Q: The target is a glutaredoxin-related protein from Bacteria candidate phyla: MMRVIIYTTPTCRSCGVAKQFLAERGVGFTEYDISKDQKKMVELVSRTGRASVPIIEIDGDFIVGFDKHRLAKKLGLL

The starting antibody Fv, with heavy (HC) and light (LC) chains each numbered sequentially, is: VH: EVKLLESGPGLVAPSESLSITCTISGFSVTKYSVSWIRQPPGKGLEWLGVIELDGETHFNSLFKSRLSITRDNSKSQVFLEMDSLQTDDTAMYYCAKMGLDDKNGYWGQGTSVTVSS VL: EIVMTQSPKFMSTSIGDRVNITCKATQNVGNFVTWYQQKPGQSPQALIFLNNIRLTGVPARFTGSGSGTDFTLTINNVKSEDLADYFCLQILTLPLTFGSGTKLEIK

Computed backbone of the complex, before any changes:
Amino acid sequence: MMRVIIYTTPTCRSCGVAKQFLAERGVGFTEYDISKDQKKMVELVSRTGRASVPIIEIDGDFIVGFDKHRLAKKLGLL
Amino acid sequence: EVKLLESGPGLVAPSESLSITCTISGFSVTKYSVSWIRQPPGKGLEWLGVIELDGETHFNSLFKSRLSITRDNSKSQVFLEMDSLQTDDTAMYYCAKMGLDDKNGYWGQGTSVTVSS
Amino acid sequence: EIVMTQSPKFMSTSIGDRVNITCKATQNVGNFVTWYQQKPGQSPQALIFLNNIRLTGVPARFTGSGSGTDFTLTINNVKSEDLADYFCLQILTLPLTFGSGTKLEIK
Repeated sequence: MMRVIIYTTPTCRSCGVAKQFLAERGVGFTEYDISKDQKKMVELVSRTGRASVPIIEIDGDFIVGFDKHRLAKKLGLL
Repeated sequence: EVKLLESGPGLVAPSESLSITCTISGFSVTKYSVSWIRQPPGKGLEWLGVIELDGETHFNSLFKSRLSITRDNSKSQVFLEMDSLQTDDTAMYYCAKMGLDDKNGYWGQGTSVTVSS
Repeated sequence: EIVMTQSPKFMSTSIGDRVNITCKATQNVGNFVTWYQQKPGQSPQALIFLNNIRLTGVPARFTGSGSGTDFTLTINNVKSEDLADYFCLQILTLPLTFGSGTKLEIK
């Protein structure tokens, strides 16, 4: 079972699209709202220098932003 | 110790291309994003683009058709290519780790590029 | 694209004074603003991260405040070494955009 984490904010429209993409394909995920978790927010911003939501972590590998094709490929759905 | 160092041509003729190398130590280019920024003489800062930790690139739309950013992970280097330079591309060019961890500012010292015939 | 309108463009002040530098964003950027200091002949150095987090070695007399669209960098008890250009930067979305800068001169 792949470990999928999505990092989001409440104002991130593409985060909603990413979550729907995962849900429609039966992929379980943990969501962190980085606006409510300062440690996670600082950690992710320290890597990219910006609020790079969504960030999707799959078994420790990071995908920055939502790209349907890249995400499907990483999840083995293609 | 985090260090970034830009190396570029100094002087470029109009319509020619620019290549700048950012040599990095103290962090992995596959774990942190690297941005390119420029500053025309006496003016403000312009963000040019970024190569993300996963290798994806994004460019400021004002420059998108002229820019390329690549990297060589084994040499810890990031490269900026810019085509069709004109005199208003004269600037100090910086590479930077915009993500901060425990110190303020991980910017290179910059490399001056003058576009003149 | 989010435009950061920075003011004032120039400020002349005396040692010991309090200085406010403002940035206004064309869209809500939450707390995703970084403040930079650029001393003459140097690269920019970050002072304040995520609106109100001082970086290591930044004196407590520098504070960031505001949220959403309106942001202020405050320098209390200005010192001679504060002679610099100051820039805000929004870090919410690409392209990253800087304010036009504030030149602080010390009388």

A: Every structure and binding outcome here is computed rather than measured.

Q: The first step changes HC glycine 99 to tyrosine. This CDR-H3 glycine grazes the target's Val45, Ser46, Thr48 and Gly49. What happens?

A: The change is predicted to be damaging, and no reliable pose emerges. A ring may not fit where a residue without a side chain lies so near the target.

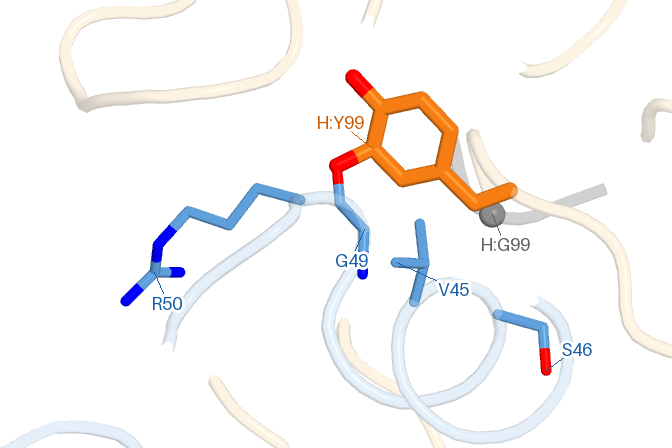
HC glycine 99 to tyrosine beside target Val45, Ser46, Gly49 and Arg50, with the old residue gray, the new orange and the target blue. Throughout, dashed lines are the polar contacts of just the one model drawn; the text counts only contacts that most of the models share.

Q: What about HC serine 33 to arginine with HC leucine 100 to methionine? Ser33, in CDR-H1, makes a backbone hydrogen bond with target Arg47 and rests against Thr48. Leu100 only brushes target Ser46.

A: The pair is far inferior by the score, with no dependable pose. A long cation near the target's Arg47 and Arg50 could be crowded and repelled, though the methionine may share the blame.

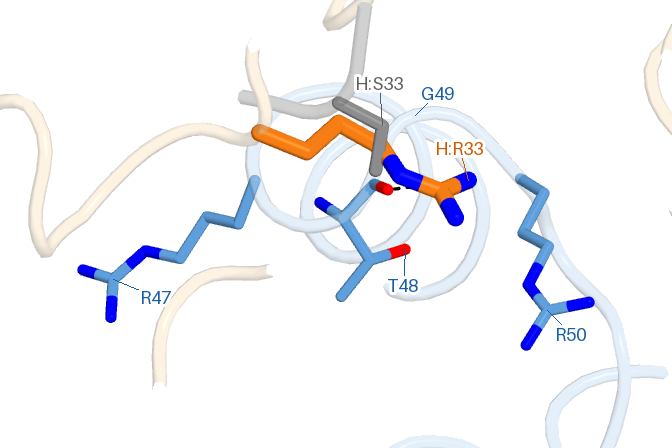
HC serine 33 to arginine, with target Arg47, Thr48, Gly49 and Arg50.

Q: Next come HC leucine 53 to tyrosine and HC leucine 100 to valine. Leu53, in CDR-H2, lies against Val64 on a target strand, and Leu100 skims target Ser46.

A: Together they are predicted to be damaging, and the complex cannot be placed with confidence. Tyrosine may be too bulky, or the branched valine may disturb CDR-H3.

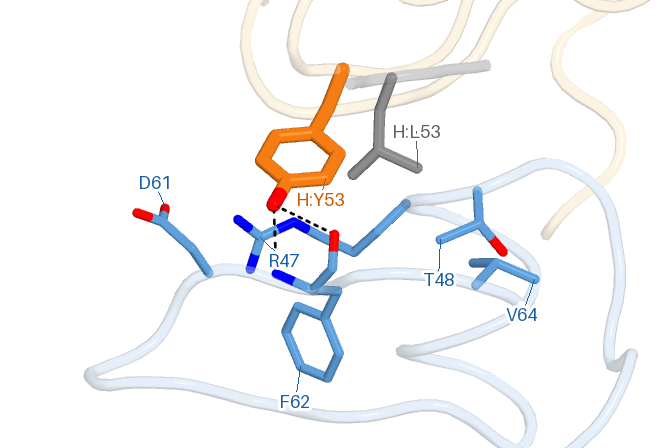
HC leucine 53 to tyrosine, with target Arg47, Thr48, Asp61, Phe62 and Val64.

Q: And LC leucine 92 to phenylalanine? This CDR-L3 leucine has only a glancing contact with target Ala51.

A: It is predicted to be tolerated, without gain, so the starting design remains the incumbent. The ring touches Ala51 just as lightly, suggesting that this side chain contributes little.

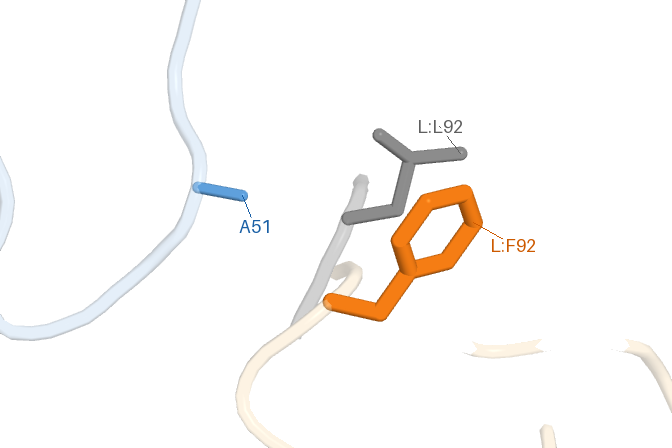
LC leucine 92 to phenylalanine, with target Ala51.

Q: Its neighbor changes next, LC isoleucine 91 to threonine. Ile91 leans on target Arg50 and shares a backbone hydrogen bond with Ala51.

A: The result is about level by the score, and the change is not kept. Threonine preserves both contacts, probably because it branches like isoleucine, and HC Leu53 picks up target Arg47.

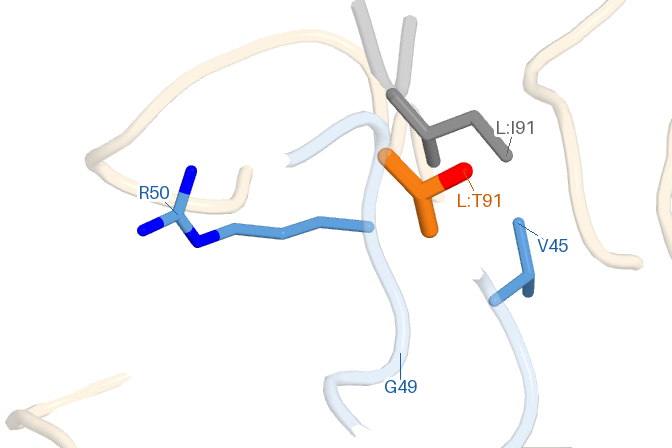
LC isoleucine 91 to threonine, with target Val45, Gly49 and Arg50.

Q: How does HC methionine 98 to leucine fare? Met98, in CDR-H3, just reaches Gly49 in a target loop.

A: It is predicted to be advantageous and becomes the incumbent. Leucine's contact with Gly49 is equally faint, so the contacts do not explain the gain. A less flexible side chain might steady the loop.

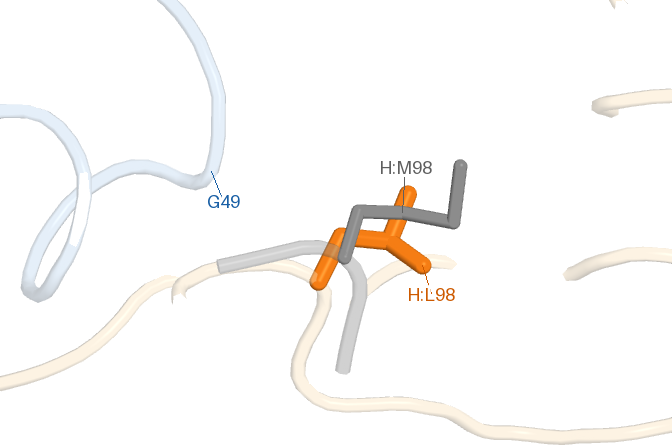
HC methionine 98 to leucine, with target Gly49.

Q: Now take HC glutamate 56 to glycine with LC asparagine 52 to threonine. Glu56, in CDR-H2, lies against target Arg70 and forms a salt bridge with it. Asn52, in CDR-L2, has no lasting target contact.

A: This design is superior by the score, and both changes carry forward. Gly56 gives up the salt bridge and hardly meets Arg70, while Thr52 stays off the target. However, HC Asp54 now nestles against target Val64 and Arg70. Glycine may let CDR-H2 settle closer, but neither change is tested alone.

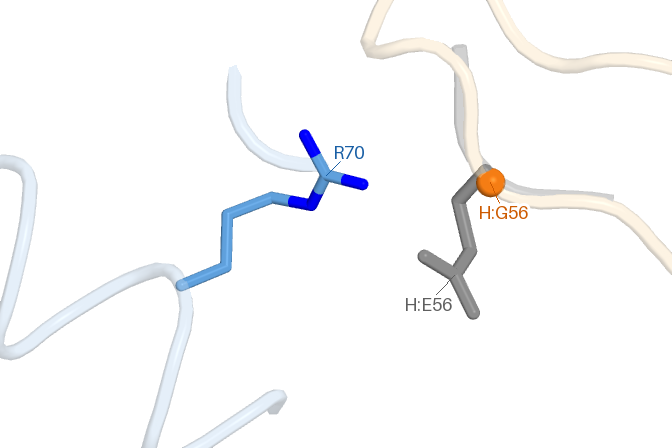
HC glutamate 56 to glycine, with target Arg70.

Q: What of HC glutamate 52 to arginine? In the incumbent, this CDR-H2 glutamate forms a salt bridge with target Arg50 and touches Val64.

A: It is predicted to be severely damaging, leaving no credible pose. The likely cause is a positive charge facing Arg50 where a negative one had paired with it.

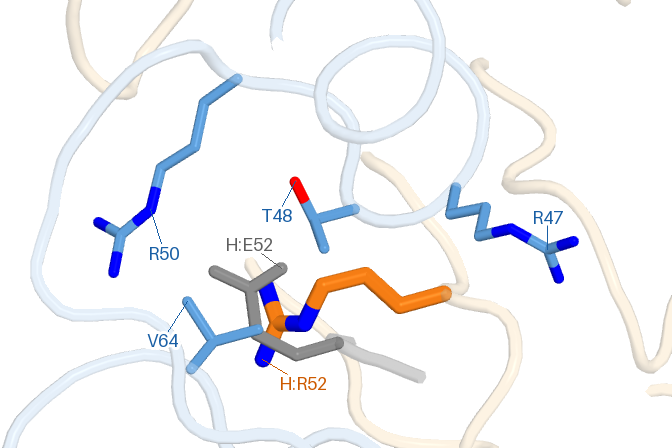
HC glutamate 52 to arginine, with target Arg47, Thr48, Arg50 and Val64.

Q: The next step returns HC leucine 98 to methionine and changes LC leucine 96 to glutamate. Leu98 grazes target Gly49, and Leu96, in CDR-L3, sits against target Arg50.

A: The combination is far inferior by the score. Glu96 does form a salt bridge with Arg50, and Met98 still grazes Gly49, but HC Asp54 loses its hold on target Val64 and its backbone hydrogen bond to Arg70. The reversion undoes an earlier gain, and burying another charge may cost more than the salt bridge repays.

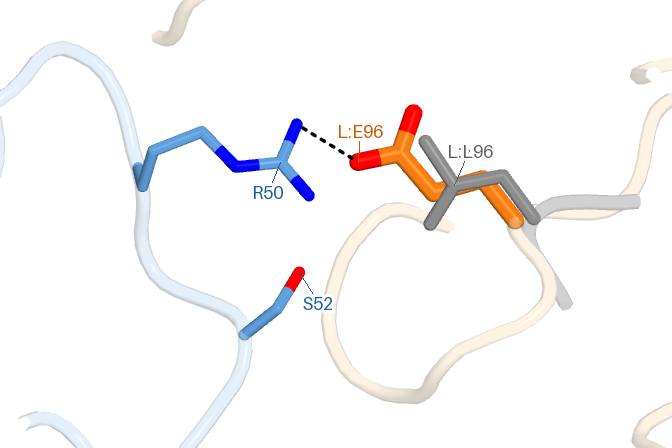
LC leucine 96 to glutamate, with target Arg50 and Ser52 and the old binder laid onto the new pose.

Q: What follows from HC leucine 98 to proline with LC isoleucine 91 to arginine? Leu98 has its faint contact with target Gly49, and Ile91 engages Arg50 and the Ala51 backbone.

A: They are predicted to be very damaging, despite new contacts. Pro98 presses on target Ser46 through Gly49. Arg91 keeps the Ala51 bond and hydrogen-bonds to the Gly49 backbone, but no longer rests on Arg50. Meanwhile HC Leu53 and Asp54 stop packing against target Val64, and HC Lys97 loses a hydrogen bond to target Ser46. Either change may shift the binder at the expense of existing contacts.

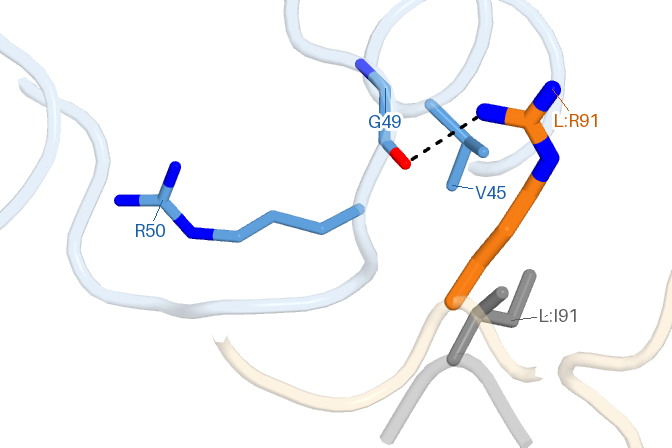
LC isoleucine 91 to arginine, with target Val45, Gly49 and Arg50.

Q: Consider HC tyrosine 32 to glutamine with HC glycine 99 to phenylalanine. Tyr32, in CDR-H1, covers Ser46 and Arg47 on a target helix, and Gly99 lies lightly by target Val45, Ser46 and Gly49.

A: By the score, this is much inferior to the incumbent. Gln32 only skims the residues that tyrosine covered. Phe99 meets Ser46, but HC Asp54 no longer packs against target Val64. Losing one ring and crowding in another could both hurt, and the latter would fit the earlier result with Tyr99.

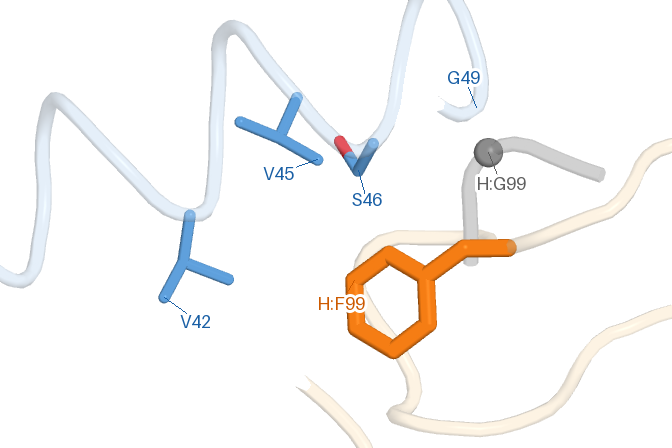
HC glycine 99 to phenylalanine, with target Val42, Val45, Ser46 and Gly49.

Q: And LC isoleucine 91 to proline, at the position that contacts target Arg50 and bonds to the Ala51 backbone?

A: The change is predicted to be highly damaging. Both contacts persist, so they do not account for the drop. Proline may strain CDR-L3 in a way that threonine does not.

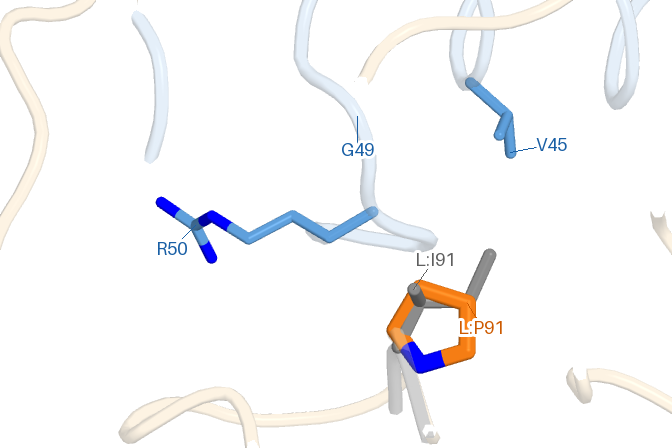
LC isoleucine 91 to proline, with target Val45, Gly49 and Arg50.

Q: Next are HC glutamate 52 to tyrosine and, again, LC leucine 92 to phenylalanine. Glu52 pairs with target Arg50 and touches Val64, while Leu92 brushes target Ala51.

A: The pair is predicted to be advantageous and forms the new incumbent. Tyr52 lies against target Thr48 and Val64 and hydrogen-bonds to Arg50. HC Ser33 gains hydrogen bonds to the target backbone at Arg47 and Thr48, and HC Leu53 trades target Val64 for Arg47. Phe92 remains peripheral and made no difference alone in the starting design. That points to tyrosine, which offers a broad surface and a polar partner for Arg50, though it is not tested alone.

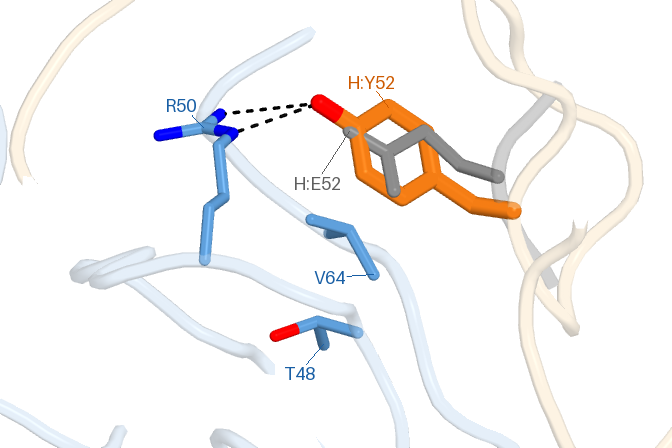
HC glutamate 52 to tyrosine, with target Thr48, Arg50 and Val64.

Q: What about HC tyrosine 52 to aspartate with HC aspartate 54 to asparagine? Tyr52 has the contacts just described. Asp54 lies against target Ile63 and Val64, hydrogen-bonds to Val64 and Arg70, and forms a salt bridge with Arg70.

A: This is far inferior by the score, with no trustworthy pose. Aspartate is probably too short to replace the ring, and asparagine lacks the charge to pair with Arg70. Their effects cannot be separated.

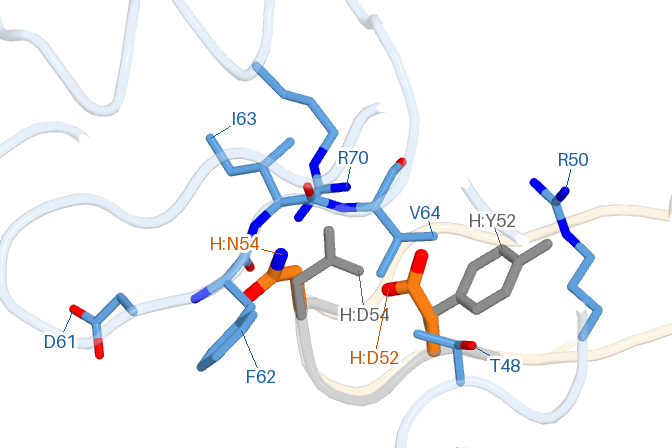
HC aspartate 54 to asparagine and HC tyrosine 52 to aspartate, laid onto the earlier pose, with target Thr48, Arg50, Asp61, Phe62, Ile63, Val64 and Arg70.

Q: How about HC aspartate 101 to histidine? This CDR-H3 aspartate makes only slight contact with target Ser46.

A: It is predicted to be tolerated, but the incumbent stays. Histidine makes no persistent target contact, and HC Ser33 loses its hydrogen bond to target Thr48. Position 101 seems too peripheral to matter much.

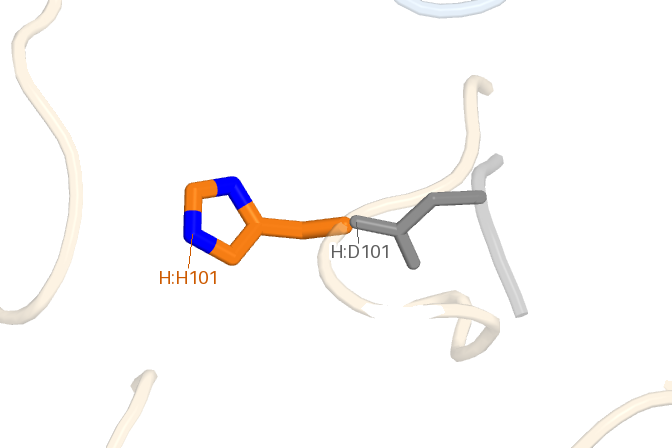
HC aspartate 101 to histidine, with the old binder laid onto the new pose and no target residue near enough to draw.

Q: And HC aspartate 54 to tyrosine, replacing the residue that holds target Ile63, Val64 and Arg70?

A: The change is predicted to be severely damaging, and no convincing pose remains. Tyrosine removes the charge facing Arg70 and adds bulk against the strand, so a small acidic residue appears to suit this site.

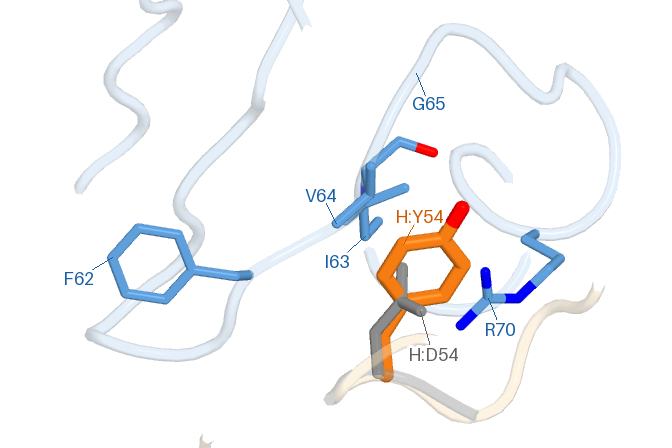
HC aspartate 54 to tyrosine, laid onto the earlier pose, with target Phe62, Ile63, Val64, Gly65 and Arg70.

Q: Which design is best overall?

A: The one carrying HC Tyr52, Gly56 and Leu98 with LC Thr52 and Phe92. It is far superior to the start by the score, although its predicted interface is only moderately confident. Its sequence is: VH: EVKLLESGPGLVAPSESLSITCTISGFSVTKYSVSWIRQPPGKGLEWLGVIYLDGGTHFNSLFKSRLSITRDNSKSQVFLEMDSLQTDDTAMYYCAKLGLDDKNGYWGQGTSVTVSS VL: EIVMTQSPKFMSTSIGDRVNITCKATQNVGNFVTWYQQKPGQSPQALIFLNTIRLTGVPARFTGSGSGTDFTLTINNVKSEDLADYFCLQIFTLPLTFGSGTKLEIK

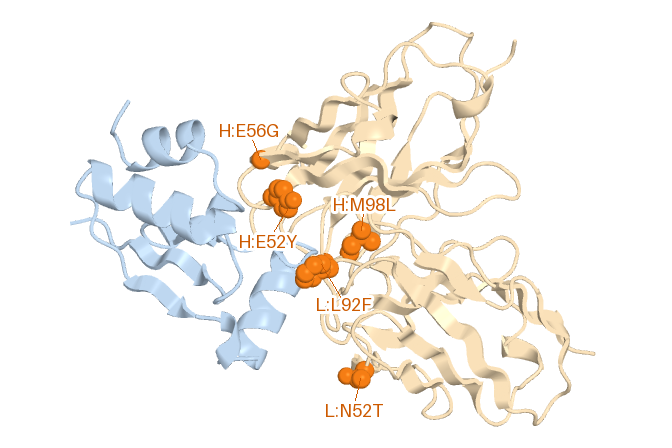
The whole final complex, with the target pale blue, the binder pale orange and side chains that differ from the start as orange spheres.

Q: What does this target want from a binder?

A: The predictions favor a small acid at HC 54, pairing with target Arg70 and bonding to the Val64 backbone. Beside it, they favor tyrosine at HC 52, spanning target Thr48, Arg50 and Val64, and leucine at HC 53, against Arg47 and Phe62. Along the target's Ser46 to Gly49 stretch, they favor a ring at HC 32, a small hydrogen-bonding residue at HC 33, leucine at HC 98 and glycine at HC 99.

On the light chain, isoleucine or threonine at LC 91 supports target Arg50 and bonds to the Ala51 backbone, with LC Leu94 also against Arg50. LC Phe32, Phe49 and Leu50 cover the target's hydrophobic Met41, Val42 and Val45, though these positions are never varied. LC 92 and HC 101 appear more permissive.

The predictions disfavor arginine near the target's Arg47 and Arg50, rings at HC 54 or HC 99, and proline at LC 91. Salt bridges alone are a poor guide: two are lost in steps that improve the design, and one is gained in a step that fares far worse.